Target, a bacterial YdhG-like domain-containing protein: MPRQSDFQALFERLKAILEPYAPHLEVKSDQPGEYALYTHHKRPDGYQFAFGSVQVKKNYVSYHLIPLYNHPELLEKISPALRKRMQGKSCFNFKAADPALLEELSQLTQRGFERFKATGWVS

Starting design, a 63-residue minibinder: PSFEEMSKEEFRAYIHELMAEGVSPEELRAIMAQYQMFRGRRMDDESEAKALDRVMDDLEKEL

Predicted complex (target, then binder):
Amino acid sequence: MPRQSDFQALFERLKAILEPYAPHLEVKSDQPGEYALYTHHKRPDGYQFAFGSVQVKKNYVSYHLIPLYNHPELLEKISPALRKRMQGKSCFNFKAADPALLEELSQLTQRGFERFKATGWVS
Amino acid sequence: PSFEEMSKEEFRAYIHELMAEGVSPEELRAIMAQYQMFRGRRMDDESEAKALDRVMDDLEKEL
Repeated sequence: MPRQSDFQALFERLKAILEPYAPHLEVKSDQPGEYALYTHHKRPDGYQFAFGSVQVKKNYVSYHLIPLYNHPELLEKISPALRKRMQGKSCFNFKAADPALLEELSQLTQRGFERFKATGWVS
Repeated sequence: PSFEEMSKEEFRAYIHELMAEGVSPEELRAIMAQYQMFRGRRMDDESEAKALDRVMDDLEKEL
């Protein structure tokens, strides 16, 4: 229970990184412990591509940033501390708020958004 | 498709179907990341998380 309450506060801080992009995207989920933004980019069969999400999990809060998978060069200059939080190639897991890491993540998110915009995935 | 219910083996087959259809590597990568977004689990089972990462790494080599 205390860990879950702490993760909700962390979730809100991570959600705040994504919220400024919502006017350009589609909010697919907005509930306690889950916030997900999708692009309007779709395949002909209707499959819709995500931009990013934040989810409270049992042991951490996960932040997904889909552009990092398409544009791995964005990861070349991230700090060792932020890289240490990575799971796979597009997800970061946090157990606590770290203002410097959240600011770095915010800058990374902006660059991911710009790459999706430049390639037509966001209009 | 319901990625939450799709096993990593089913997902590998799904990606191979999309490759056969000519889906671009850019879209395939985003679909892989999106599956991981739904299935990525770092809760209490690191071996499952690493197995999923390995599937993604193997698929990446095929793109």

The binder's second helix lies across a site formed by target loop residues Arg43, Tyr47, Phe49 and Trp121, strand residues Tyr38 and His64, and helix residues Ile66 and Tyr69. Its third helix approaches the target loop from Gln87 to Lys89. All structures and effects on binding here are a model's presumably reasonable guesses, not measurements.

Step 1. In binder helix 2, Gln34 packs against target Tyr47, Phe49 and Ala50 and hydrogen-bonds to Tyr47 and the Gln48 and Ala50 backbones. Binder Gln36 and Asp53 only graze the target. What do Q34F, Q36A and D53T do?

Prediction: The modelled interaction gets much weaker, with no reliable placement of the binder. Phenylalanine may be too bulky here, though the other edits could contribute.

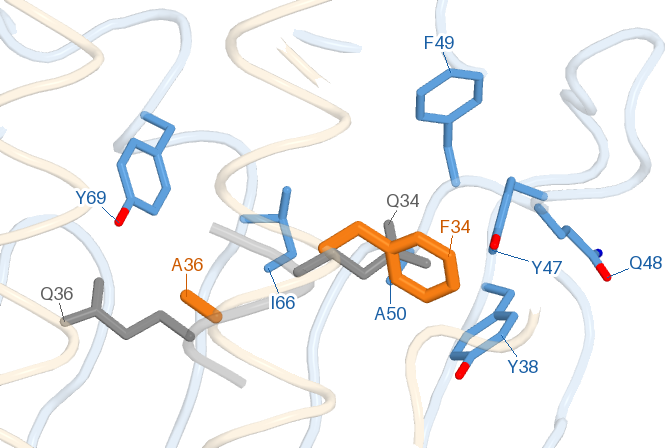
Q34F and Q36A near target Tyr47, Phe49 and Tyr69, with old side chains gray, new ones orange and target residues blue. These views use one predicted model apiece and draw its polar contacts as dashes; some don't hold up in repeat predictions, and the text doesn't count them.

Step 2. Binder Asp57, in helix 3, forms a salt bridge with target Lys89. What happens when D57E lengthens it and Q34Y replaces the glutamine bonded to target Tyr47?

Prediction: The variant scores far below the starting design, and its position is uncertain. Tyrosine can hydrogen-bond, but its ring may pose the same size problem.

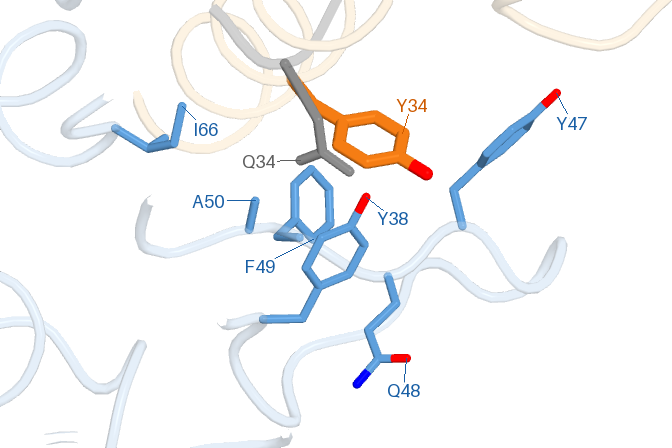
Q34Y beside target Tyr38, Tyr47 and Phe49.

Step 3. Binder His16 has no steady partner, Phe38 brushes target Tyr38, and Asp53 brushes target Gln87 and Gly88. How do H16R, F38H and D53H fare?

Prediction: They come out ahead and are carried forward. His38 hydrogen-bonds to target Tyr38, His53 rests against target Gln87 and Gly88, and Arg16 stays unengaged. Binder Glu60 also gains bonds to target Tyr69 and Lys89. The added polar contacts plausibly help, but no single edit can take the credit.

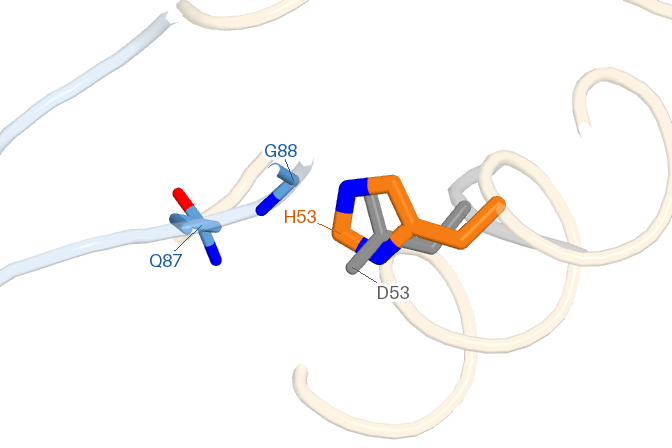
D53H beside target Gln87 and Gly88.

Step 4. Binder Ile31 lies against target Tyr47 and Phe49, Gln34 bonds to that same loop, and Glu46 has no steady contact. What follows from I31L, Q34G and E46M?

Prediction: The effect is negative. Leu31 contacts target Arg43 and Phe49, Gly34 gives up the glutamine's hydrogen bonds, and Met46 skims target Gln87. In this combination, new contacts such as binder Tyr14 bonding to target Asp45 apparently fail to cover the losses.

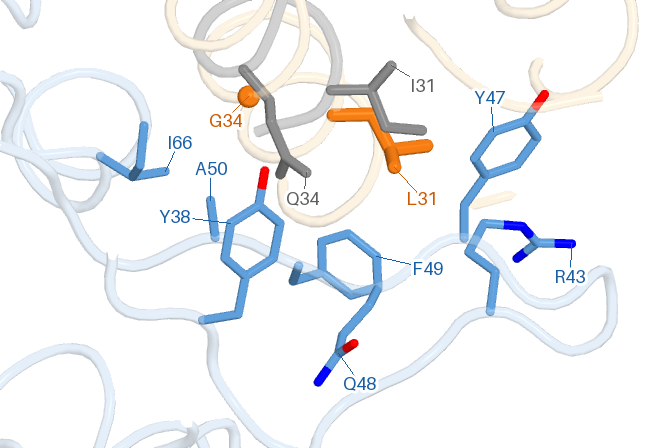
Q34G and I31L near target Arg43, Tyr47 and Phe49.

Step 5. Binder loop residue Val23 leans on target Arg43, Gln34 holds the target's Tyr47 loop, and Gln36 grazes target His64 and Tyr69. Where do V23D, Q34F and Q36I land?

Prediction: Far behind the best design so far. Asp23 pairs with target Arg43, Phe34 meets target Tyr38 and Ala50, and Ile36 meets target Tyr69. However, the Gln34 hydrogen bonds disappear, as do bonds to target His41 and Tyr69 and the bridge from binder Asp57. Fitting the ring may disturb the wider interface.

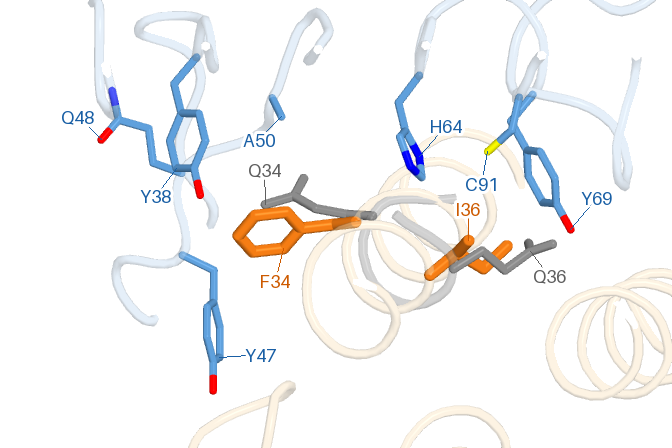
Q34F and Q36I near target Tyr38, Ala50 and Tyr69.

Step 6. Binder Glu26 bonds to target Asn70 and Trp121, Gln34 bonds to target Tyr47, and loop residue Asp44 skims target Lys58 and Asn59. What about E26Q, Q34R and D44W?

Prediction: The modelled interaction is much weaker, and the binder sits differently. Gln26 just reaches target Tyr38, while Arg34 and Trp44 find no lasting partner. A long, charged arginine may not fit where the glutamine did.

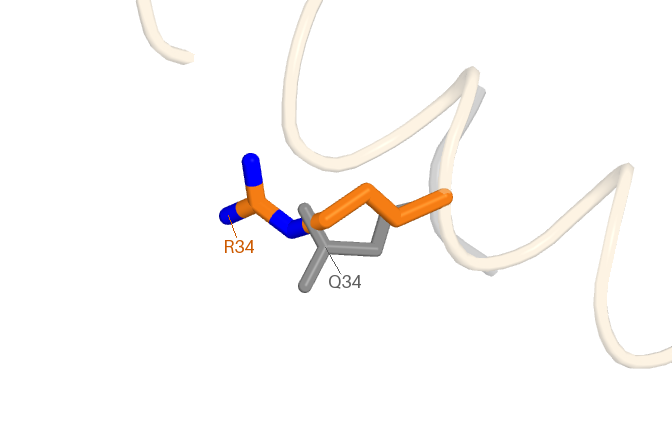
Q34R, with the old binder laid onto the new pose and no target residue close enough to draw.

Step 7. Binder Glu27 bonds to target His41 and forms a salt bridge with target Arg43. Binder Met32 rests on target Tyr69, which binder Met56 also brushes. How do E27K, M32Q and M56Q compare?

Prediction: They score far below the best design so far, giving no dependable complex. A positive lysine facing target Arg43 is a likely cause, and a more polar residue 32 may add to it.

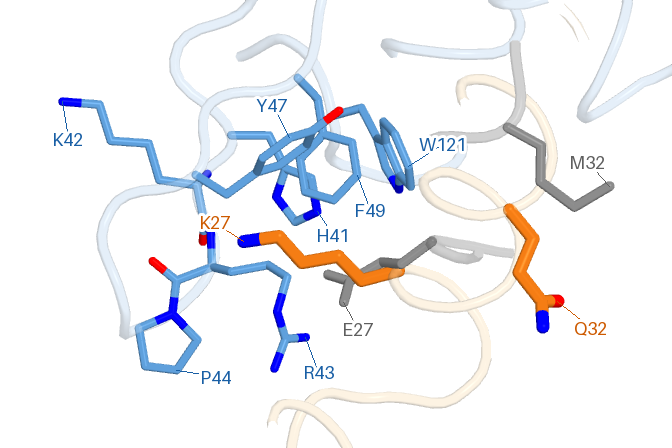
E27K and M32Q laid onto the earlier design's pose, with target His41, Arg43 and Phe49.

Step 8. Binder Glu26 contacts target Asn70 and Trp121, Ala33 sits against target Ile66 and Tyr69, and Met37 against target Tyr38, Ala50 and His64. What is the effect of E26R, A33Y and M37R?

Prediction: It is strongly negative, and the model cannot settle on a placement. Crowding at 33 and a buried charge at 37 are both plausible explanations.

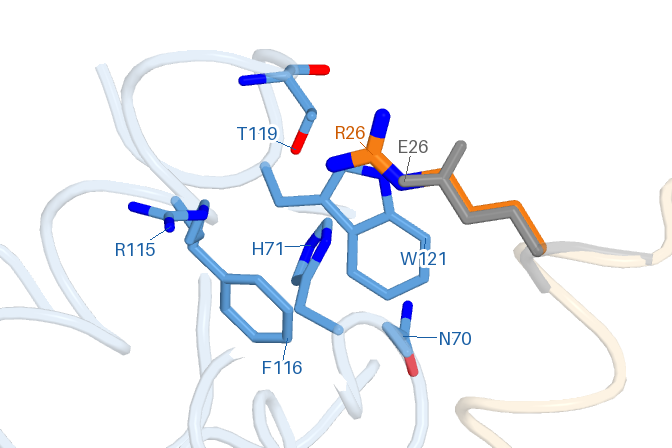
E26R laid onto the earlier design's pose, near target Asn70, Arg115 and Trp121.

Step 9. Binder Glu27 pairs with target Arg43, Ala30 nestles against target Phe49 and Trp121, and Met32 against target Tyr69. Do E27L, A30G and M32S help or hurt?

Prediction: The variant falls far behind, with no trustworthy binding geometry. The edits remove a charge and trim packing surface, and glycine may also loosen the helix.

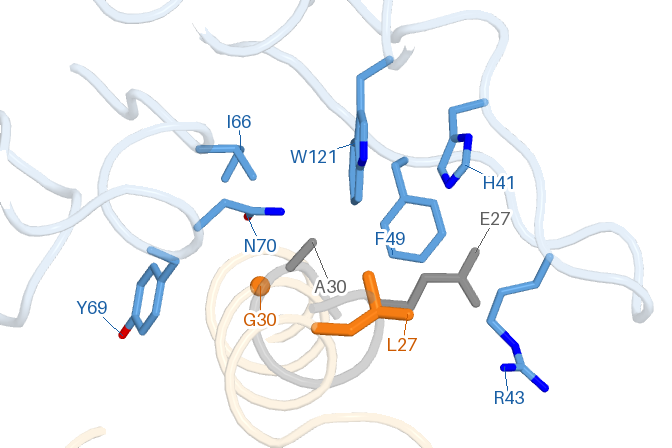
E27L and A30G near target Arg43, Phe49 and Trp121.

Step 10. Binder Arg41, at the end of helix 2, lightly touches target Lys57, as binder Met56 does target Tyr69. What do R41S and M56N bring?

Prediction: A weaker modelled interaction. Ser41 bonds through its backbone to target Lys57, and Asn56 remains peripheral. Binder Glu60 loses its salt bridge with target Lys89, which may explain the decline.

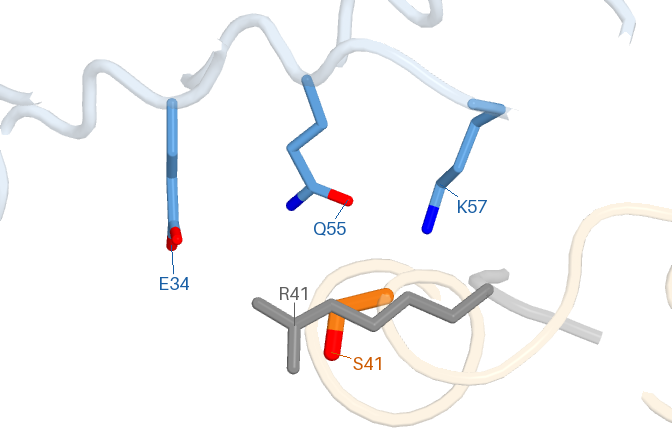
R41S near target Glu34, Gln55 and Lys57.

Step 11. Binder Gln36 and Met56 both graze target Tyr69, while His53 lies on target Gln87 and Gly88. How does the design respond to Q36K, H53D and M56L?

Prediction: It scores above the step 3 design and replaces it. Lys36 hydrogen-bonds to the target's Gln87 backbone, and the restored Asp53 bonds to target Gln87 and the Gly88 backbone. Leu56 stays marginal. These bonds seem to outweigh those lost to target Trp121 and Tyr69, and histidine at 53 appears dispensable.

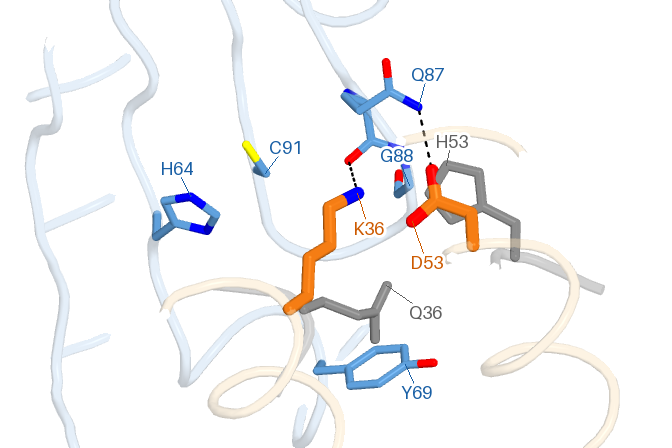
H53D and Q36K near target His64, Gln87 and Gly88.

Step 12. Binder Gln34 still bonds to the target's Tyr47 loop, and the backbone of binder Gly40 bonds to target Lys57. What results from Q34G with G40S?

Prediction: The effect is positive, and both edits are kept. Gly34 makes only faint contact, and Ser40 retains the backbone bond. Binder Phe3 and Tyr14 now reach target Asp45, although binder His38 loses its bond to target Tyr38. Removing the side chain may let the target loop settle differently, while serine may steady the helix. Since Q34G also featured in step 4, its companions or background evidently matter.

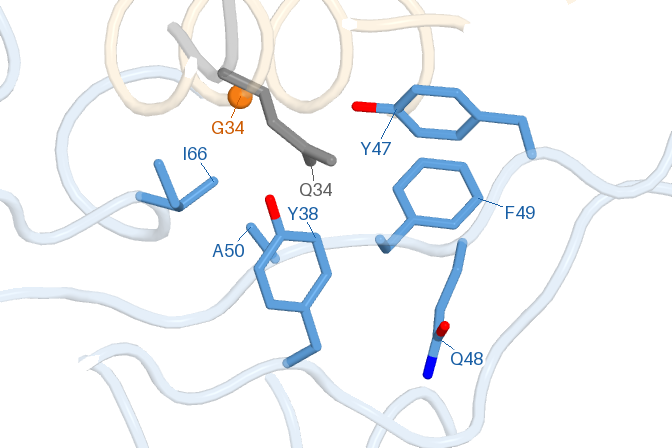
Q34G near target Tyr47, Ala50 and Ile66.

Step 13. Binder Ile31 contacts target Tyr47 and Phe49, and Leu56 skims target Tyr69. Binder Arg41 now has a salt bridge with target Glu34 and backbone bonds to target Gln55 and Lys57. How do I31L, R41S and L56N fare?

Prediction: They come out ahead, giving the best design so far. Leu31 lies against target Arg43 and Phe49, Ser41 keeps the backbone bond to target Gln55, and Asn56 stays peripheral. Binder Pro1 and Met6 close in on target Tyr47, perhaps offsetting the lost bridge. All three new residues appeared in losing variants at steps 4 or 10, so their value seems to depend on context.

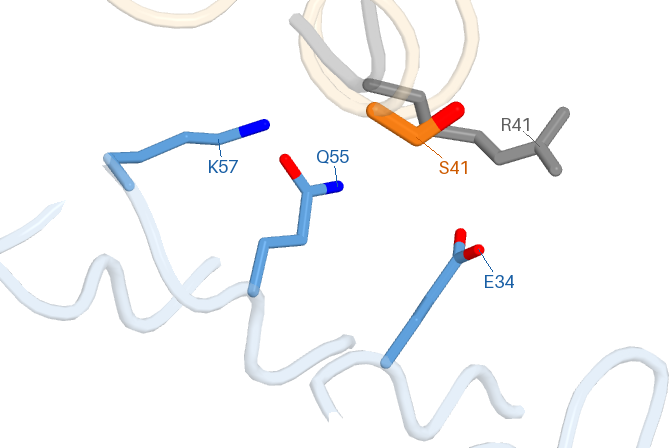
R41S beside target Glu34, Gln55 and Lys57.

Step 14. Binder Glu26 contacts target Asn70 and Trp121, Lys36 lies along target His64 and bonds to target Gln87, and Ser40 bonds to target Lys57. What do E26D, K36R and S40A change?

Prediction: The modelled interaction gets weaker. Asp26 and Ala40 preserve their contacts, but Arg36 loses the hydrogen bond, and binder Asp53 also loses its bond to target Gln87. Arginine's broad tip may suit this spot less well than lysine's compact amine.

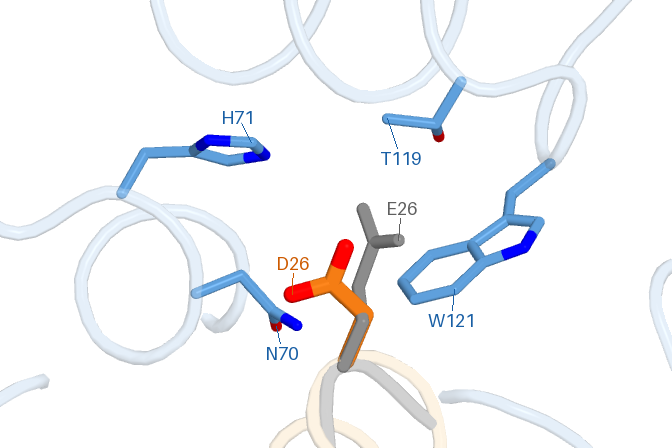
E26D near target Asn70 and Trp121.

Step 15. In helix 1, binder Tyr14 bonds to target Asp45. Binder Met32 rests on target Tyr69, and Met37 fits among target Tyr38, Ala50, Gly52, Ser53, His64 and Ile66. Where do Y14F, M32R and M37L leave the design?

Prediction: Far behind. Phe14 lacks the hydroxyl for its bond, Arg32 still meets target Tyr69, and Leu37 packs only against target Ser53 and His64. Branched leucine probably cannot follow methionine's path into this pocket.

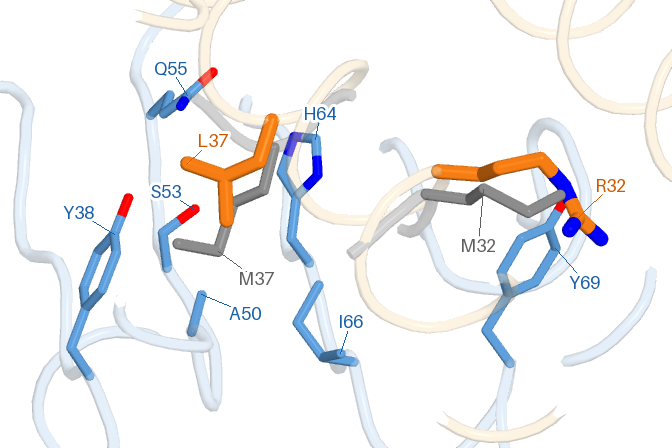
M37L and M32R near target Tyr38, His64 and Tyr69.

Step 16. Binder Ser2 brushes target Tyr47, Ala33 abuts target Ile66 and Tyr69, and loop residue Met43 bonds through its backbone to target Lys57. What comes of S2I, A33L and M43Y?

Prediction: The variant scores below the best design so far. Ile2 has no steady partner, while Leu33 and Tyr43 keep the old contacts. Crowding at 33 is possible, but the contacts offer no clear explanation.

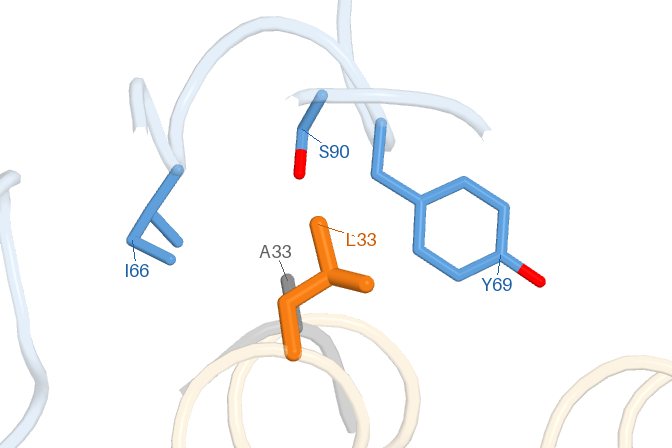
A33L near target Ile66, Tyr69 and Ser90.

Step 17. Binder Lys36 reaches past target His64 to the Gln87 backbone, and Ser40 bonds to target Lys57. Which way do K36Q and S40M move the design?

Prediction: Their effect is negative. Met40 keeps the backbone bond and adds contact with target His64, but Gln36 merely grazes target Ser90. As in step 14, losing the lysine's hydrogen bond is a likely cost.

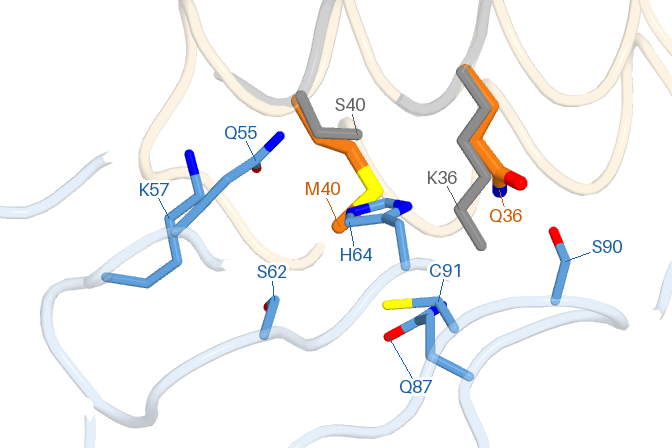
S40M and K36Q near target Lys57, His64 and Gln87.

Step 18. Binder Tyr14 bonds to target Asp45, Ala30 sits against target Phe49 and Trp121, and Asp53 bonds to target Gln87. How about Y14W, A30T and D53T?

Prediction: This variant comes out behind. Thr30 adds a hydrogen bond to target Asn70 and Thr53 keeps its partner, but Trp14 lies on target Arg43 and Tyr47 without bonding to Asp45. That loss, with bonds lost to target Lys58 and Tyr69, may outweigh the gain.

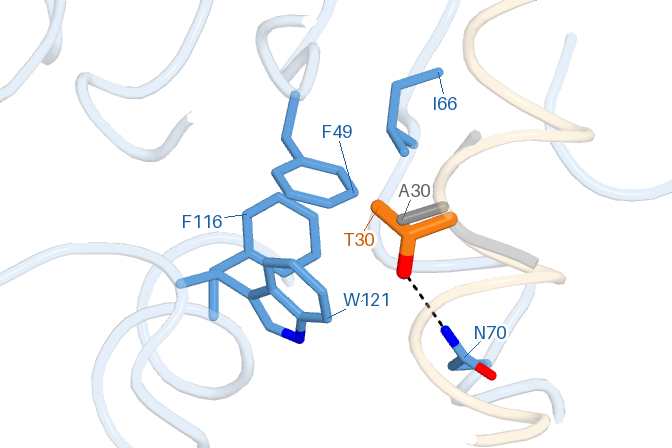
A30T near target Phe49, Asn70 and Trp121.

Step 19. Binder Met37 fills the pocket by target Ala50 and Ile66, Asp44 bonds to the target's Lys58 backbone, and Lys50 skims target Gln87. What do M37W, D44E and K50L do?

Prediction: The modelled interaction becomes far weaker. Trp37 hydrogen-bonds to target Tyr38 but loses its packing with target Ala50, Gly52 and Ile66, suggesting that the ring is too large to enter. Glu44 keeps the hydrogen bond, and Leu50 remains marginal.

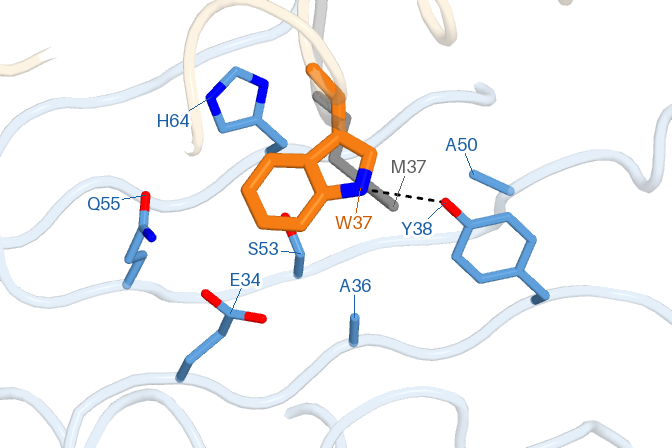
M37W near target Tyr38, Ser53 and His64.

The best design overall comes from step 13 and is predicted to be far ahead of the start: PSFEEMSKEEFRAYIRELMAEGVSPEELRALMAGYKMHRSSRMDDESEAKALDRVNDDLEKEL

It carries H16R, I31L, Q34G, Q36K, F38H, G40S, R41S and M56N, and its interface is modelled with confidence.

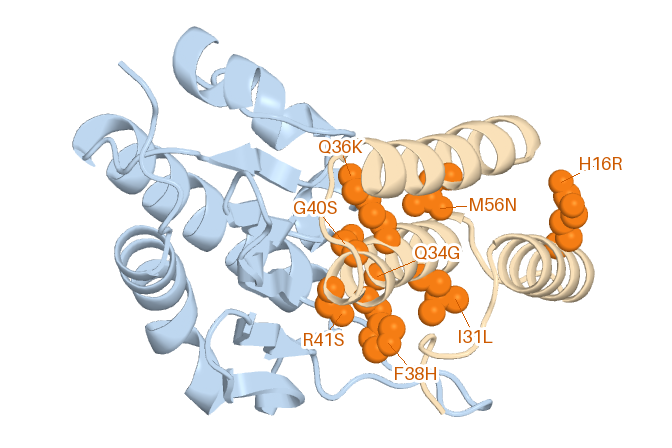
The final complex, with the target pale blue, the binder pale orange and side chains that differ from the start as orange spheres.

For this target, the predictions favor a closely fitting second helix. It places small Ala30 and Ala33 against the target's Phe49, Trp121, Ile66 and Tyr69, nonpolar Leu31 and Met32 alongside, and flexible Met37 in the pocket by target Tyr38 and His64. At binder position 34, glutamine or, in a suitable background, glycine is favored.

Around this core they favor matched polar groups: binder Glu27 with target Arg43, binder Tyr14 with target Asp45, binder Lys36 and Asp53 with target Gln87, binder Asp57 with target Lys89, and binder Glu60 with target Tyr69. Binder positions 40, 41 and 43 bond through their backbones and keep such bonds with varied side chains.

The predictions disfavor variants with aromatic residues or arginine at 34, larger residues at 33, or replacements for Tyr14, Glu27, Ala30, Lys36 or Met37. Because the edits came in groups, each preference is an inference, best supported where several different variants agree.